# Substitutions in a nanobody against the ribonuclease P protein component

The target was the ribonuclease P protein component from a Poribacteria bacterium: MQFQTLRRRWQFERVYKEGKKFWNEVFVIYVLPNGLNENRLGIAVTKKLGKAVKRNRVKRLIRESFRLLKDKLEEGYDIVVVGRAPAITMKCQQTQAAMLDLFKRARLLKEEPDDG

The starting binder was a nanobody (VHH): EVQLVESGGGVVQPGRSLRLSCAASGFTFSEYDMHWVRQAPGKGLEWIGNIDEFGDTAYNPSLKSLVTISRDDSTNTLYLQMNSLRAEDTAIYYCARGLGYFLDDDNIQYFLDSWGKGTLVTVSS

Folding the sequences together gives this model.
Amino acid sequence: MQFQTLRRRWQFERVYKEGKKFWNEVFVIYVLPNGLNENRLGIAVTKKLGKAVKRNRVKRLIRESFRLLKDKLEEGYDIVVVGRAPAITMKCQQTQAAMLDLFKRARLLKEEPDDG
Amino acid sequence: EVQLVESGGGVVQPGRSLRLSCAASGFTFSEYDMHWVRQAPGKGLEWIGNIDEFGDTAYNPSLKSLVTISRDDSTNTLYLQMNSLRAEDTAIYYCARGLGYFLDDDNIQYFLDSWGKGTLVTVSS
């Protein structure tokens, strides 16, 4: 994988319990400082999204959207991304835009230099 | 603080229907998944189902045809409708707030961080 992942139950529980929640029609995210020099991504998709093919598609869209945005992010956060039903029919450009919106609202984006 | 208060329990004849209510306070109800769980005498906890903040439901497959979960965000109330009650449905019924979930190999595990005290339903002729 191109980035670290959250895989353990206790990691998700901590982020849900202590993290800040942001959402739109496509995703819910939870964001928690982790004290490390890296970001870690946890993905949550439920059977409510449908069969495994649909769930795996949403997982891929989340991973790809995150990969495309990761260099714009401040480091040091655990981020859980929950896929919502509208994501099933979207393309990566749409899911990337939806994820960027939430990262902006969560203040995860690096400040750009003034002379850019 | 989070408070959840179940009501609507009691003694009911087999084959009848019953609706339970859960009054929520101390948090923004509309932003949380809400769950029903029951415990029959001498048994472990049995998850009944949930309803998320968007109104989508999931049910224990063994109970799916017998129960309906709904919510009214304007009154901060969660509901459980139970139909065709049987003696085996005798249990304490708990309302619980969902914190989030974890998917392990297609098994969903819910984190339920706040629970009511429960309401007893007895199905007896």

All structures and binding effects described here were computed, and none was measured. Numbering runs sequentially along each chain, so the nanobody positions do not follow an antibody numbering scheme.

The site on the target was rich in basic residues, including R7, R8, R9, K17, K21, K47, K48, K59 and R84. Among them lay aromatic and aliphatic side chains such as F12, Y16, W23, V28, V45 and V82.

The starting nanobody met this surface mainly through two loops. In CDR2, D52 and E53 formed salt bridges with target K48 and K21, respectively, while F54 rested against target V28 and R84. In CDR3, Y101 lay against target A44, V45, T46 and V82, F102 covered target R7, R8, R9 and F12, and F111 sat on the target helix carrying R9, E13 and Y16.

## L103E

Predicted affinity improved over the starting design with L103E. The original leucine in CDR3 only grazed target V45 and K59, whereas the glutamate formed a salt bridge with K59. Elsewhere, binder L99 lost its contact with target Y16.

The likely explanation was that a hydrophobic side chain with little to do had been exchanged for one that complemented a nearby positive charge. This mutant became the running best.

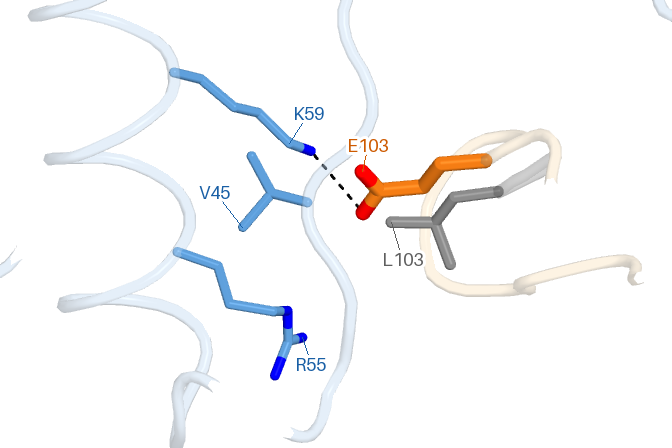
L103E is shown near target V45, R55 and K59, with the old side chain in gray, the new one in orange and the target residues in blue. Only one of the repeated predictions is pictured each time, with dashes for its possible hydrogen bonds; only those that persist from model to model count as bonds in the text.

## G100Y

The model indicated that G100Y greatly weakened the interface. The CDR3 glycine had made only slight contact with target Y16, and with tyrosine in its place the nanobody could not be positioned reliably.

There may have been no room for a ring, or the loop may have needed a backbone conformation that glycine adopts easily. Without a trustworthy structure, the two possibilities could not be separated. G100 was kept.

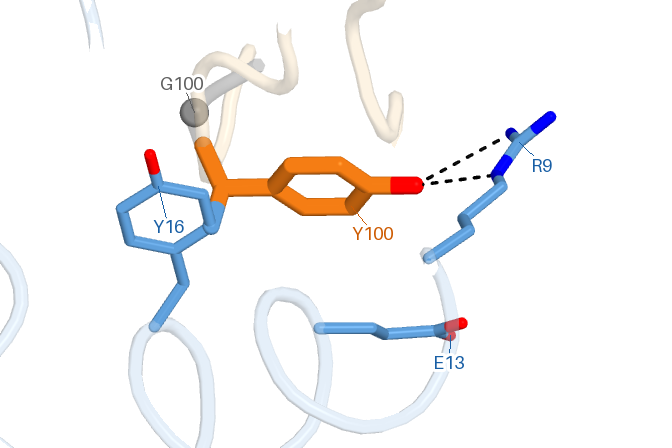
The G100Y substitution is shown with target R9, E13 and Y16.

## D56W

With D56W, affinity for the target was expected to decrease. The backbone of this CDR2 aspartate had hydrogen-bonded to target K48, while the tryptophan leaned against target A85 instead. Binder F54 also lost contact with target V28, although binder E53 gained a salt bridge to target R84 and binder L99 regained target Y16.

The bulky indole plausibly disturbed the seating of CDR2, and removing a negative charge near a lysine may have added to the cost. The substitution was dropped.

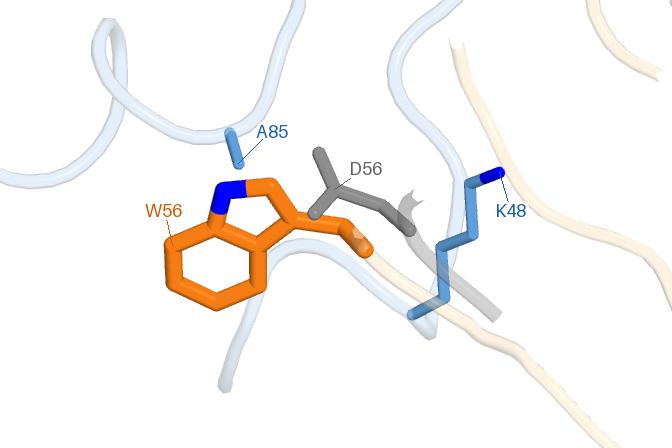
D56W is shown beside target K48 and A85.

## A58Y

Predicted affinity after A58Y stayed about level with the running best. Alanine at this CDR2 position touched target K48, and tyrosine reached both K47 and K48. Binder L99 regained target Y16, but the backbone hydrogen bond from binder D56 to target K48 disappeared.

The gains and the loss may have cancelled, or contact with flexible lysines may simply have been worth little. The tyrosine was not carried forward.

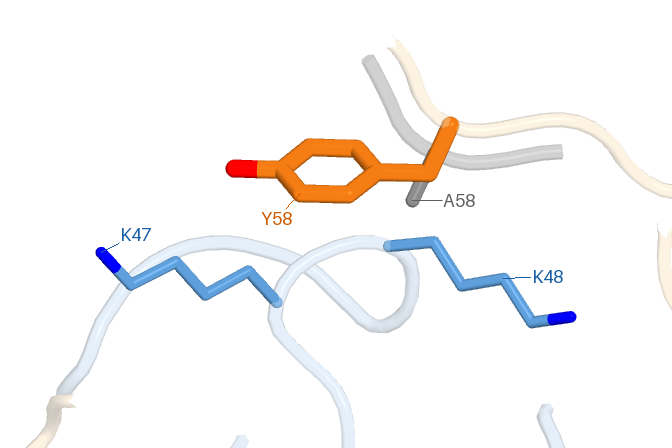
A58Y is shown next to target K47 and K48.

## A58D

According to the model, A58D left the strength of the interface essentially intact. Aspartate lay against target K48 as alanine had, without forming a salt bridge, and binder I108 lost contact with target T46.

Placing an acid near a lysine evidently did not guarantee an ion pair. Since alanine, tyrosine and aspartate all fared alike, position 58 appeared tolerant, and the alanine stayed.

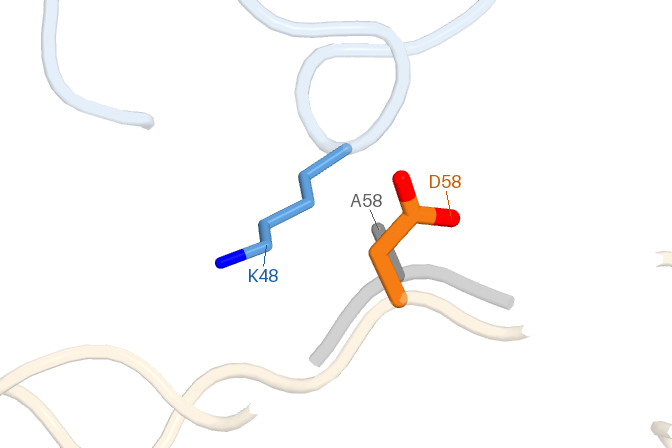
A58D is shown alongside target K48.

## F111E

A steep fall in affinity was predicted for F111E. In the running best, this CDR3 phenylalanine lay across target R9, F12, E13 and Y16. The glutamate mutant gave no dependable binding arrangement.

Although the site was basic overall, this helix face offered aromatic rings and the hydrocarbon portions of long side chains. Glutamate probably could not replace that packing, and it may also have been repelled by target E13. F111 was retained.

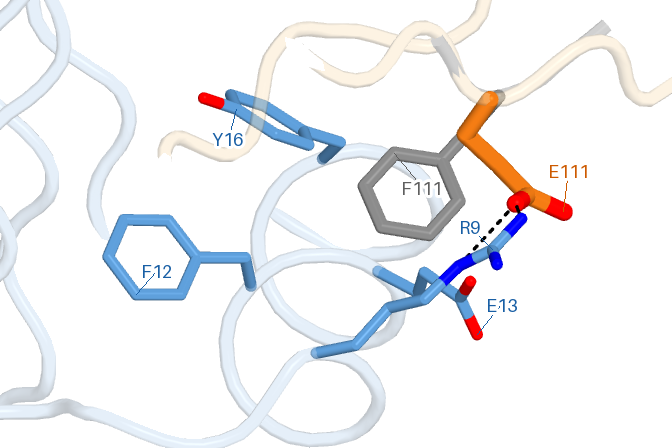
F111E is shown with target R9, F12, E13 and Y16.

## L99W

Computed affinity diminished versus the running best with L99W. Both leucine and tryptophan at this CDR3 position rested against target K17, so the larger ring found no new partner. Binder D56 lost its backbone hydrogen bond to target K48.

That bond had also vanished in A58Y without an evident penalty, so the contacts did not fully explain the decline. Leucine remained in place.

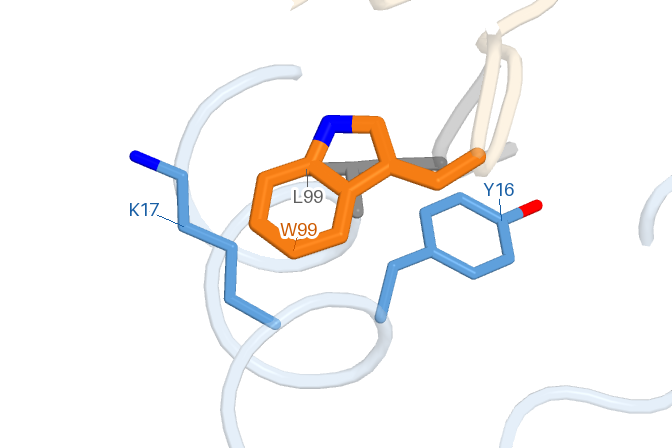
L99W is shown near target Y16 and K17.

## F54Q

In the model, F54Q weakened the interface. The CDR2 phenylalanine contacted target W23, V28 and R84 in the running best, but glutamine kept only R84. Binder E53 gained a salt bridge to target R84, and binder L99 again touched target Y16.

Those additions apparently did not make up for losing the hydrophobic patch formed by target W23 and V28, which a polar amide is poorly suited to cover. The mutant was set aside.

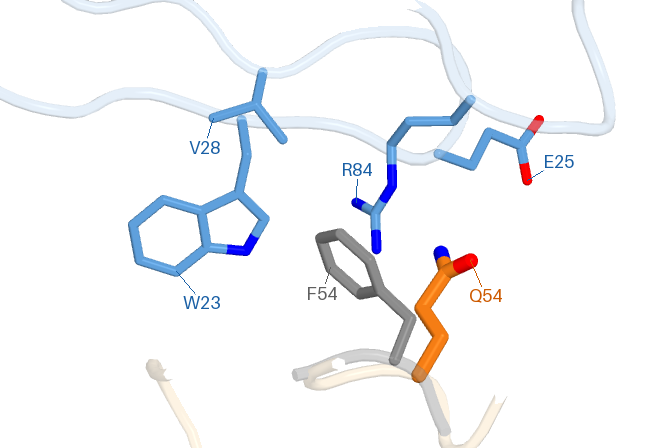
F54Q is shown among target W23, E25, V28 and R84.

## D52G

Affinity was expected to stay roughly where it was with D52G. The CDR2 aspartate had formed a salt bridge with target K48, which the glycine scarcely reached. However, binder D56 now lay against that lysine and formed its own salt bridge, while binder L99 regained target Y16.

The neighboring acid seemed to have taken over the job, so this result did not show that pairing with target K48 was dispensable. The running best kept D52.

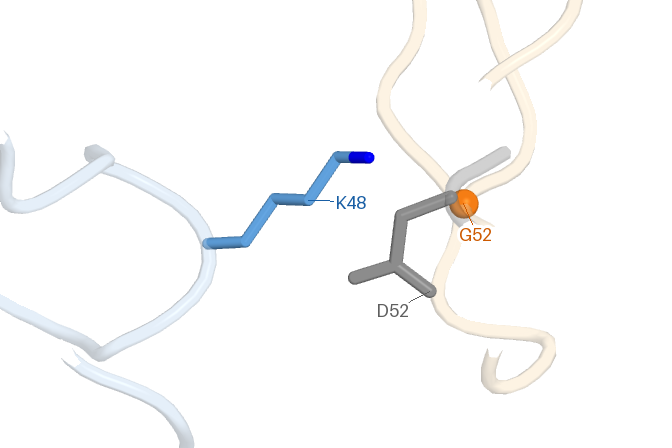
D52G is shown beside target K48.

## I108Y

The I108Y mutant retained about the same predicted affinity as the running best. Isoleucine in CDR3 contacted target T46 and K47. Tyrosine preserved both contacts and added hydrogen bonds to the backbone of target V45 and K47.

Polar groups must give up bonds to water before bonding to each other, which may be why the additions brought no clear benefit. The substitution was not adopted.

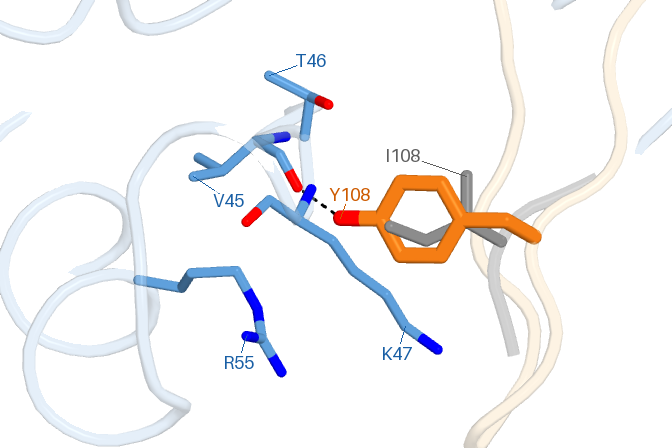
I108Y is shown with target V45, T46, K47 and R55.

## F54G

The modelled interface became weaker with F54G. Removing the CDR2 ring eliminated its packing against target W23, V28 and R84, and glycine made no consistent contact of its own. Binder L99 regained target Y16, a contact that had come and gone without tracking the outcomes.

As with glutamine, the loss of hydrophobic coverage was the likely cause, perhaps compounded by a more flexible loop. F54 stayed.

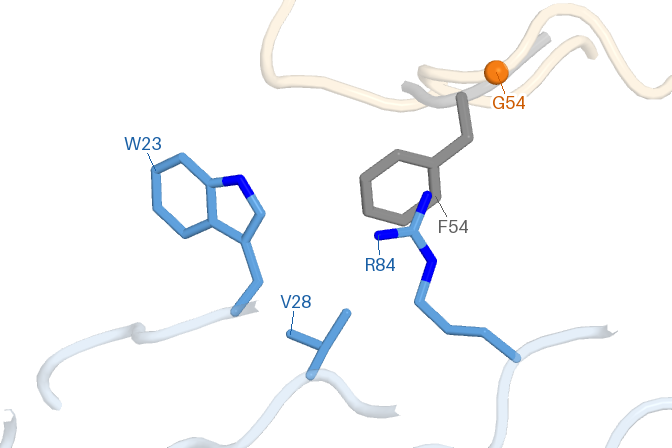
F54G is shown facing target W23, V28 and R84.

## Y101F

With Y101F, affinity for the target was predicted to increase. Phenylalanine preserved this CDR3 position's packing against target A44, V45, T46 and V82, along with its backbone hydrogen bond to target Y16. The tyrosine's hydrogen bond to the backbone of target A44 was lost, as were the contacts of binder I108 with target T46 and K47.

The contacts alone did not explain the gain. One possibility was that burying a hydroxyl in this largely nonpolar spot cost more than its hydrogen bond returned. Y101F joined L103E in the running best.

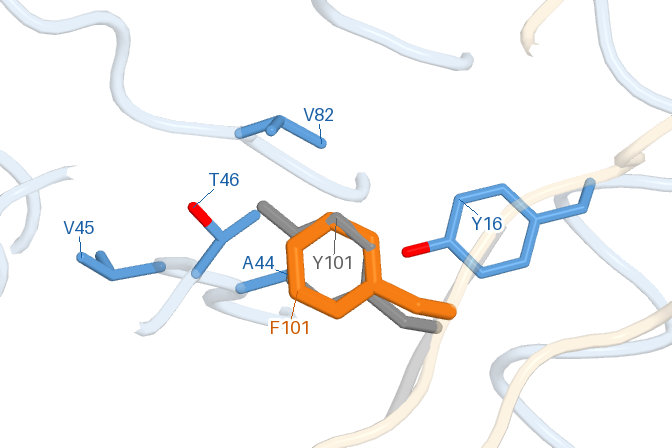
Y101F is shown with target Y16, A44, V45, T46 and V82.

## E53F

Predicted affinity improved over the running best with E53F. The CDR2 glutamate had formed a salt bridge with target K21. Phenylalanine gave that up and settled against target K21, W23 and V28.

An exposed salt bridge can be worth little in water, whereas a ring can cover both a lysine's hydrocarbon stem and the adjoining hydrophobic surface. Binder F53 and F54 now shared the same patch, which probably accounted for the gain. E53F was carried forward with L103E and Y101F.

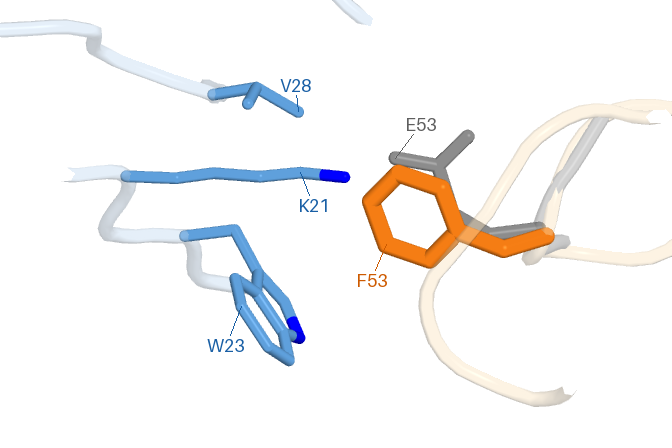
E53F is shown against target K21, W23 and V28.

## F54H

The model pointed to a weaker interface for F54H. Histidine stayed against target R84 and added a hydrogen bond to it, but lost the phenylalanine's contacts with target W23 and V28.

Even with binder F53 next door, a smaller and more polar ring seemed insufficient. Glutamine, glycine and histidine had all lost the same hydrophobic partners, supporting the inference that this packing was the main contribution of position 54. Phenylalanine was kept.

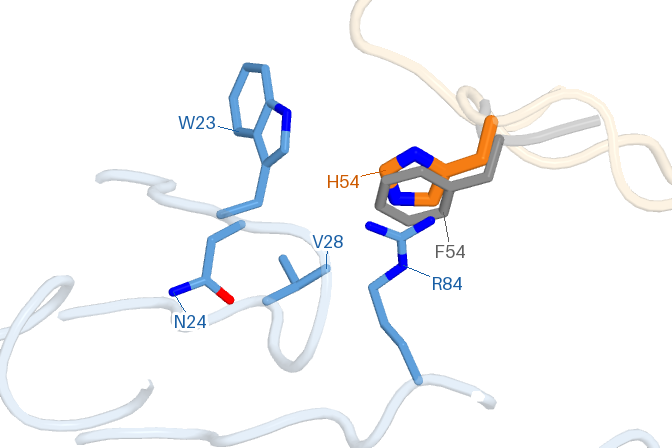
F54H is shown near target W23, N24, V28 and R84.

## D106E

Little change in affinity was expected from D106E. Both acids at this CDR3 position hydrogen-bonded to target K47 through their backbone, and binder I108 recovered its contact with that lysine.

Because the bond used the main chain and the charge was conserved, an extra methylene presumably made little difference. The running best was unchanged.

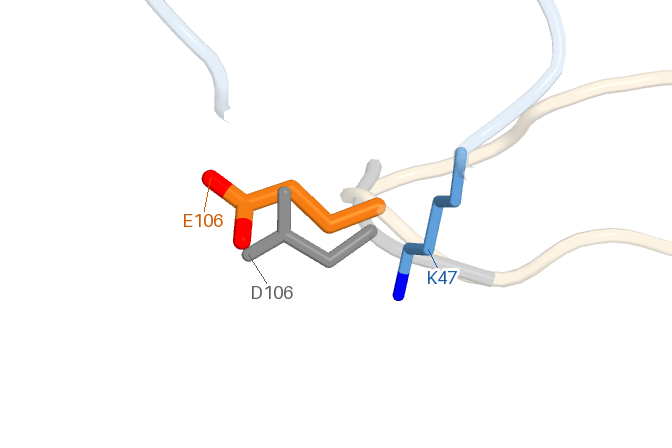
D106E is shown beside target K47.

## The final design and what the target favored

The best design overall carried E53F, Y101F and L103E: EVQLVESGGGVVQPGRSLRLSCAASGFTFSEYDMHWVRQAPGKGLEWIGNIDFFGDTAYNPSLKSLVTISRDDSTNTLYLQMNSLRAEDTAIYYCARGLGFFEDDDNIQYFLDSWGKGTLVTVSS

Its predicted binding was far better than that of the starting nanobody, and its interface was modelled with confidence.

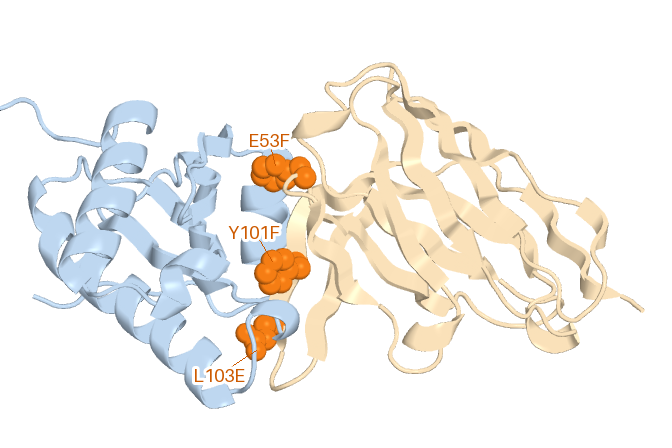
The whole final complex is shown with the target in pale blue, the binder in pale orange and the side chains changed by E53F, Y101F and L103E as orange spheres.

The predictions favored nonpolar rings on the hydrophobic parts of this basic site. In the binder, that meant phenylalanines at 53 and 54 over target W23 and V28, at 101 against target A44, V45, T46 and V82, and at 111 on the target helix bearing Y16. Binder F102 also lay in the interface, although it was never varied.

Acids appeared most useful where they could pair directly, as binder E103 did with target K59, and either binder D52 or D56 seemed able to serve target K48. Binder positions 58, 106 and 108 tolerated the substitutions tried without a clear gain.

The predictions argued against tryptophan at binder positions 56 and 99, against small or polar replacements for binder F54, and most strongly against tyrosine in place of binder G100 or an acid in place of binder F111. Overall, they favored well-fitted hydrophobic packing and a precisely placed charge over extra bulk or extra hydrogen bonds.